An arginine on a helix stands out at this binding site, sharing the surface with a tryptophan and several aliphatic side chains. The target is a copper amine oxidase-like N-terminal domain-containing protein from Brevibacillus, and the binder is a 116-residue nanobody.

Target sequence: MSVTVDNKKLVQQVFAENDVTYVTLRELADILGVTIQWDDSTQTATLIQDNYNTLKIPVGGDRFVLNGQPIPVPAKAKLYNNTILVVPLRDVAEMLECHVFFAQNRGKKSIIVVPPAFEPQQP

Starting nanobody: QLQLVESGGGLVQAGGSMRLSCAASGTISNYGMGWHRQAPGKQRELVANIDWGIRIYDDSVKGRFTISRDNTKNTVYLQMNSLKVEDTAVYYCAATYGSDDEPDYWGQGTQVTVSS

Structure prediction before any mutation:
Amino acid sequence: MSVTVDNKKLVQQVFAENDVTYVTLRELADILGVTIQWDDSTQTATLIQDNYNTLKIPVGGDRFVLNGQPIPVPAKAKLYNNTILVVPLRDVAEMLECHVFFAQNRGKKSIIVVPPAFEPQQP
Amino acid sequence: QLQLVESGGGLVQAGGSMRLSCAASGTISNYGMGWHRQAPGKQRELVANIDWGIRIYDDSVKGRFTISRDNTKNTVYLQMNSLKVEDTAVYYCAATYGSDDEPDYWGQGTQVTVSS
Repeated sequence: MSVTVDNKKLVQQVFAENDVTYVTLRELADILGVTIQWDDSTQTATLIQDNYNTLKIPVGGDRFVLNGQPIPVPAKAKLYNNTILVVPLRDVAEMLECHVFFAQNRGKKSIIVVPPAFEPQQP
Repeated sequence: QLQLVESGGGLVQAGGSMRLSCAASGTISNYGMGWHRQAPGKQRELVANIDWGIRIYDDSVKGRFTISRDNTKNTVYLQMNSLKVEDTAVYYCAATYGSDDEPDYWGQGTQVTVSS
């Protein structure tokens, strides 16, 4: 259950394959407010969600590493059309504790990501 | 809007080397950056692309060309070694940020001519 209805984010699909929606890594990270670090020697993107989660995404790999724990994934991060890095939306978003919804308005499909509301210190 | 300006082209003998530069008017860290070329009478084709640290090369240039980028200088390079007459073309710098099948920004091109 989402605790912040006003925190919905629209995400642009790059393409879909085998029921997997792909989005650019940059757009997803920007929408989720996470920092990306890139390791060229391992070709791995690391998504840092403040002090809560760290997710490593090896390009072309069959596992992501969430907080040090390898998790099998059926869909791979890869280049779309040899130009731009894309990632499987649902796997990445849900590992970072987001919820993914599909909506349709006047025939237009929309993809909505709801980031988690991490509890801050008592104000 | 991002402006891209290529430099470094010219005449070179076959077997020689040349380095192209592409200076951007703004921050390039958010773009996949690439080089394309168009030979006379041919369609423009991708030569090399770099997004993050992932590099892709057309088969005809693998092992001879190297793409690199310096995000702090907003510049992309194409090092071309062992040049062949077939590499003669106008070379264009390109930047991609969206999901379209085409780059979002193009330079005006620089001529590379390889003589036998």

All structures and binding verdicts here are computed rather than measured. Numbering runs sequentially along each chain and follows no antibody scheme.

That arginine is the target's R26. In the starting design, which is the first lead, it forms a salt bridge with binder D51 in CDR2. The binder's W52 and I54 cover the hydrophobic patch around target W38 and L85, while CDR3 hydrogen bonds to target Q12, Y80 and N81.

W52→Y with G53→Y, compared with the current lead, is predicted to reduce affinity sharply. In the lead, W52 lies against target L25, R26, I36, W38 and L85, and G53 just brushes target W38, D40 and Q43. The mutant has no reliable bound structure. Crowding in CDR2 is plausible, but the two changes can't be separated here.

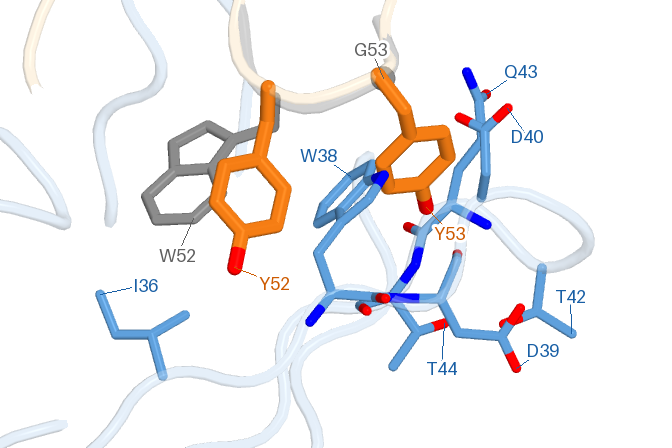
W52→Y and G53→Y laid onto the earlier pose near target I36, W38, D40 and Q43, with old side chains gray, new ones orange and target residues blue. Only one of the repeated predictions is pictured each time, with dashes for its possible hydrogen bonds; a bond that most other predictions lack is treated as absent in the text.

Bottom line on D51→Y: much poorer predicted binding. Besides pairing with R26, the aspartate rests on target I84 and hydrogen bonds to the backbone of target L85. The tyrosine version can't be placed with confidence, probably because it drops the charge and puts a large ring where a short side chain fits.

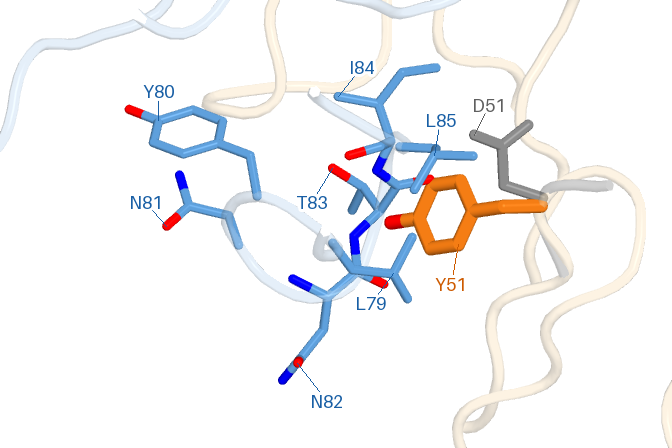
D51→Y laid onto the earlier pose, beside target residues L79 through L85.

The mutant with G53→P and S99→G is expected to be far less able to bind. No dependable pose emerges. Proline may force an awkward CDR2 backbone, while glycine in CDR3 removes the hydroxyl that bonds to target Q12. Either change could be responsible.

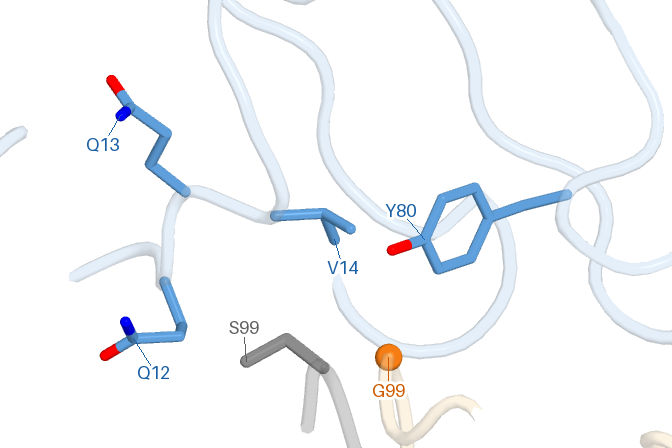
S99→G, with target Q12, Q13, V14 and Y80.

For N30→D, the computed verdict is strongly detrimental. This CDR1 asparagine only grazes target R26, and you might expect an acid to suit that neighbor. Yet the mutant finds no convincing binding mode, and the contacts don't explain why.

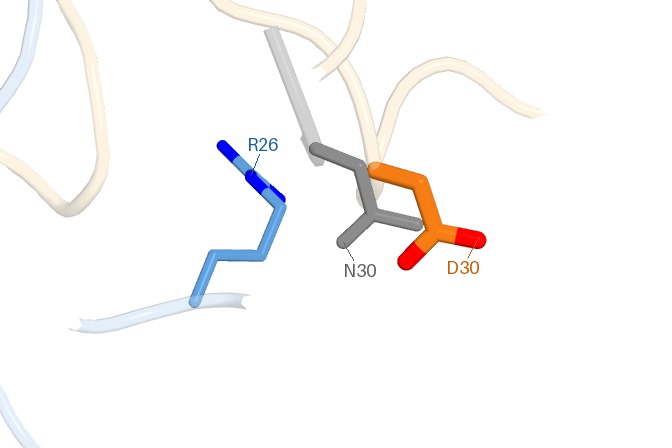
N30→D beside target R26.

What S99→Y does, basically, is boost predicted binding. The serine offers a hydrogen bond to target Q12, whereas the tyrosine lies against both Q12 and target E27 and hydrogen bonds to E27. The ring likely helps by covering more surface while carrying a hydroxyl out to the helix. This mutant becomes the current lead.

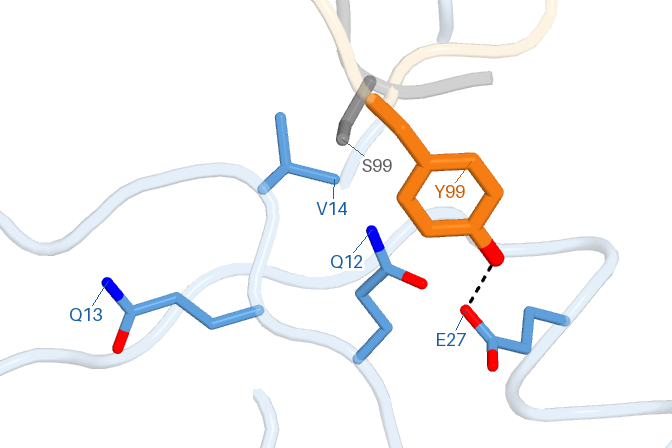
S99→Y, with target Q12, Q13, V14 and E27.

Y97→G in the binder weakens modelled binding. The CDR3 tyrosine makes only light contact with target T24 and I84, as the glycine does with R26 and I84. Elsewhere, binder Y99 loses its hydrogen bond to E27, D101 loses its bond to target Y80, and T96 leaves target T83, although binder N30 and G98 gain backbone bonds. My reading is that Y97 helps hold the loop in shape.

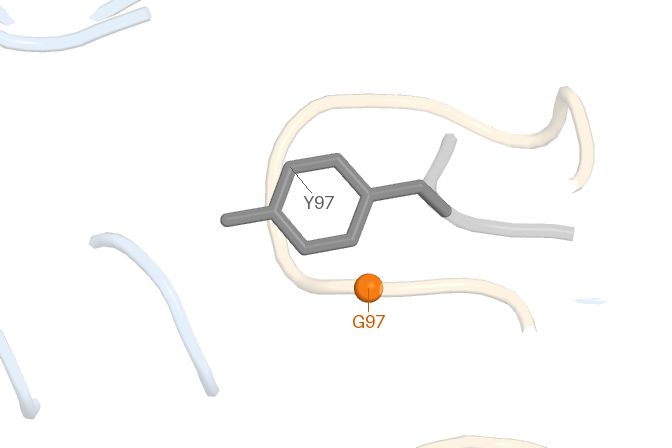
Y97→G, with no target residue close enough to be drawn.

G98→A, set against the current lead, is predicted to reduce affinity. The glycine skims target V14, T24 and I84, while the alanine keeps no consistent contact. Its neighbor Y99 now leans on V14 and stops resting against E27, which suggests that even a methyl group disturbs CDR3.

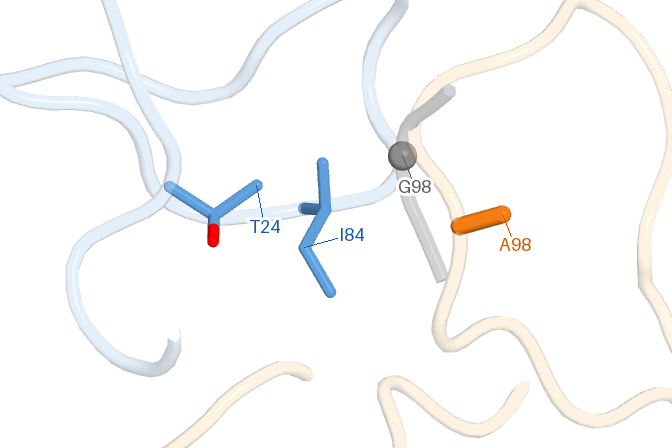
G98→A near target T24 and I84.

The upshot of G98→F is far poorer predicted binding. The glycine's light contacts give way to a complex too uncertain to interpret. A ring might seem a good match for target V14 and I84, but the loop may depend on glycine's close approach or backbone freedom.

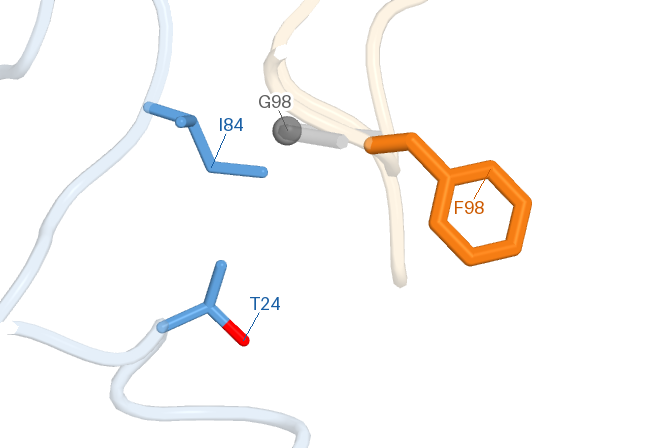
G98→F near target T24 and I84.

The I56→S mutant is expected to be better able to bind the target. This CDR2 isoleucine sits against target L79 and N82. Serine gives up L79 but stays on N82 and adds a hydrogen bond to its backbone, so a small polar group seems to suit this target loop. Binder L46 also reaches N82 and N30 gains a backbone bond to R26, while T96 slips off T83. The current lead now carries S56 and Y99.

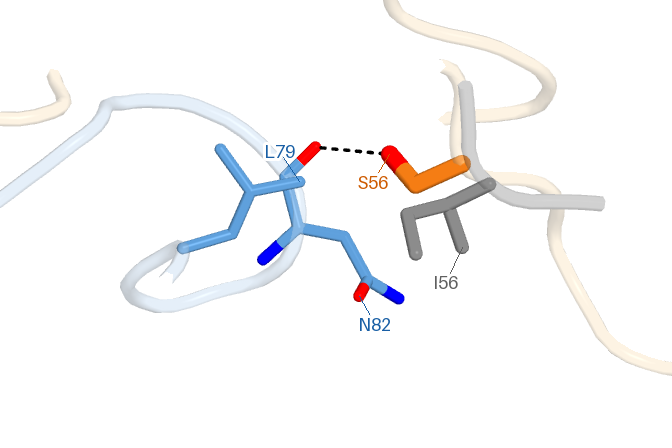
I56→S, with target L79 and N82.

On G53→Y, the computed verdict is heavily detrimental. In the current lead, the glycine's backbone hydrogen bonds to target Q43. Tyrosine meets target I36 instead, and the nanobody shifts. It picks up contacts at target Q12 and Q13, but loses those from binder N30 to R26 and L46 to N82, plus N49's bond to the N82 backbone. Apparently the original pose has no room for the ring.

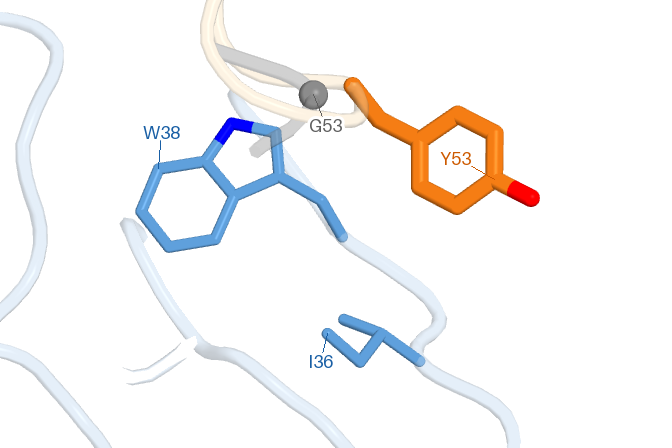
G53→Y near target I36 and W38, with the old binder laid onto the new pose.

What G98→L does is cut predicted binding severely. G98 in the current lead makes a backbone hydrogen bond to target T24, and with leucine there is no trustworthy pose. As with alanine and phenylalanine, adding a side chain probably upsets how the loop sits.

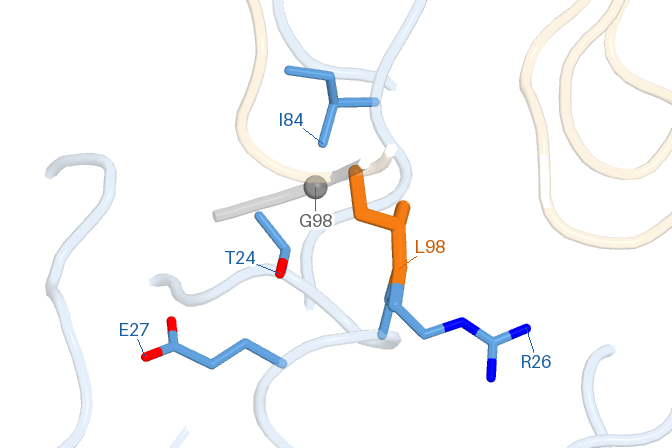
G98→L, with target T24, R26, E27 and I84.

G53→W in the binder greatly weakens modelled binding. The mutant can't be positioned reliably, so the fate of the Q43 bond is unknown. The result agrees with the tyrosine mutant in suggesting tight space at this point in CDR2.

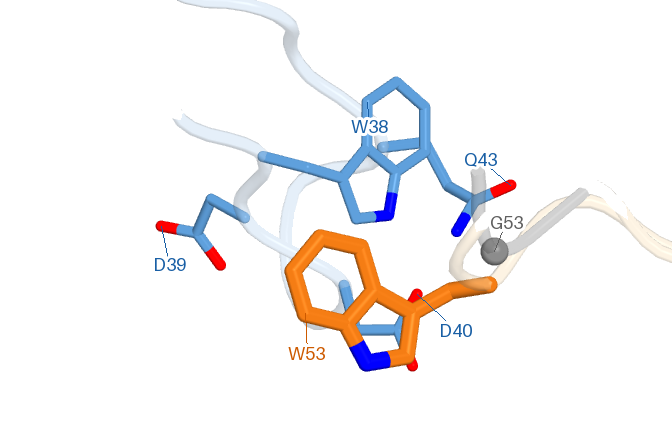
G53→W laid onto the earlier pose, near target W38, D39, D40 and Q43.

S29→Y with G53→T, compared with the current lead, is predicted to lower affinity drastically. S29 in CDR1 lightly touches target R26 in the lead and G53 bonds to Q43, but the mutant yields no credible complex. Losing the glycine could be enough, given the other results at 53, though neither change is tested alone.

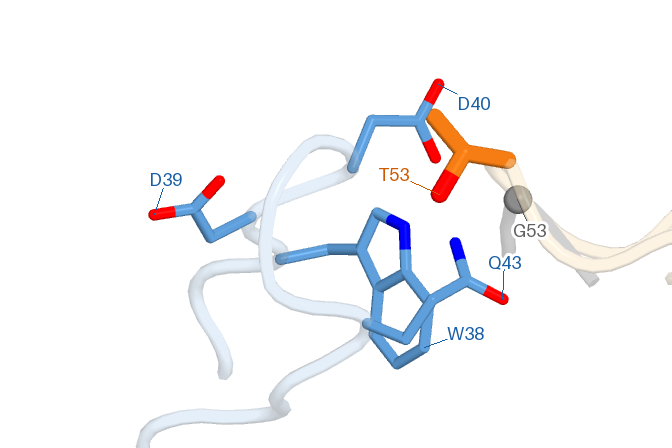
G53→T laid onto the earlier pose, near target W38, D39, D40 and Q43.

Bottom line on W52→F with D100→S: improved predicted binding. Phenylalanine keeps the tryptophan's target partners, L25, R26, I36, W38 and L85, so a smaller ring appears sufficient. In CDR3, D100 brushes target Q12, T24 and I84, whereas serine brushes Y80, and binder T96 returns to T83. The gain could come from the ring's fit, from removing a charge that has no salt bridge to the target, or both. Both changes join the current lead.

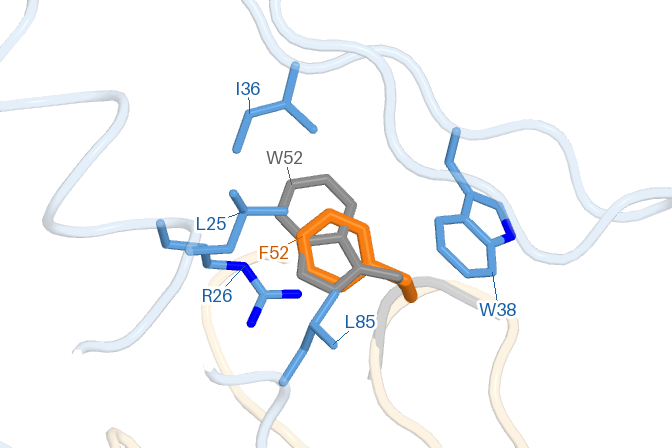
W52→F among target L25, R26, I36, W38 and L85.

The N49→L mutant is expected to be much less able to bind. This CDR2 asparagine nestles against target N82 and T83 and hydrogen bonds to the backbone of both. Leucine is similar in size but its side chain can't make those bonds, which likely explains why no well-defined complex appears.

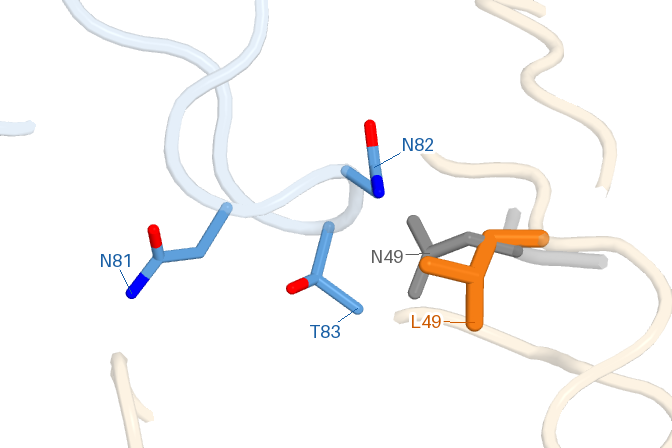
N49→L beside target N81, N82 and T83.

For I54→V with G98→Y, the computed verdict is detrimental. The shorter valine keeps target W38, V59 and L79 but no longer reaches L85, and tyrosine holds none of the glycine's light contacts. Binder R55 gains a salt bridge to target D40, while S29 loses a backbone bond to R26 and T96 leaves T83. Either change may contribute. The drop is milder than with leucine or phenylalanine at 98 in earlier leads, so bulk alone doesn't seem to set the penalty there.

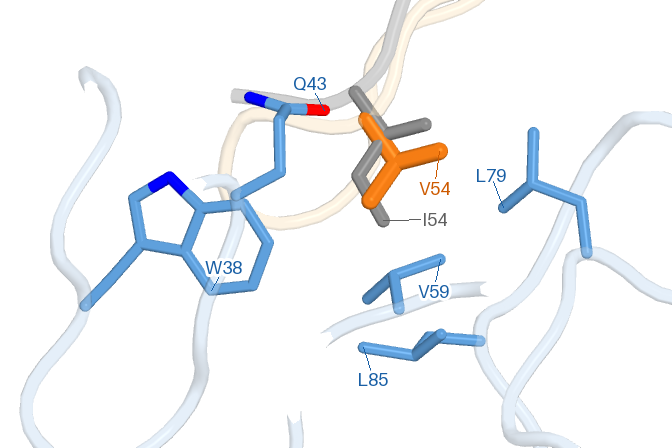
I54→V, with target W38, Q43, V59, L79 and L85.

The best design overall combines W52→F, I56→S, S99→Y and D100→S. It is predicted to bind far better than the start, and its interface is modelled with confidence.

Its sequence: QLQLVESGGGLVQAGGSMRLSCAASGTISNYGMGWHRQAPGKQRELVANIDFGIRSYDDSVKGRFTISRDNTKNTVYLQMNSLKVEDTAVYYCAATYGYSDEPDYWGQGTQVTVSS

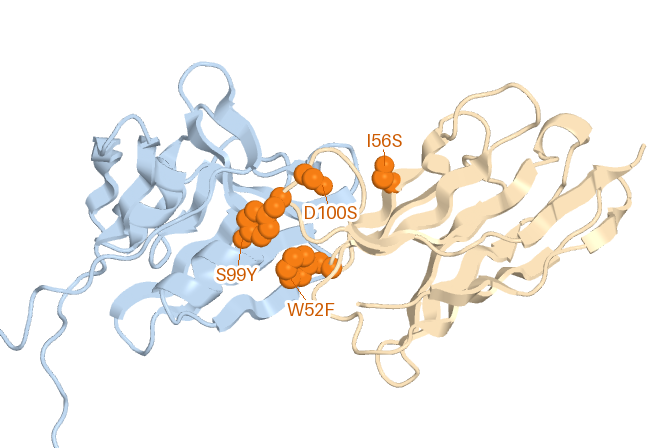
The whole final complex, with the target pale blue, the binder pale orange and side chains that differ from the start as orange spheres.

For this target, the predictions favor an interface centered on the binder's CDR2. That means an aspartate at 51 to pair with target R26, an aromatic ring at 52 and an aliphatic side chain at 54 over the target's W38 and L85 patch, and compact hydrogen bonding residues at 49 and 56 for the backbone around target N82. In CDR3, they favor tyrosine at 99 to reach target Q12 and E27, Y97 as likely loop support, and a retained D101 bonding to target Y80.

They argue against replacing either binder G53 or G98, trading the polar groups at 49 and 51 for greasy or bulky ones, and putting aspartate at 30. Several of those positions hardly touch the target, so don't assume that light contact makes a residue free to change.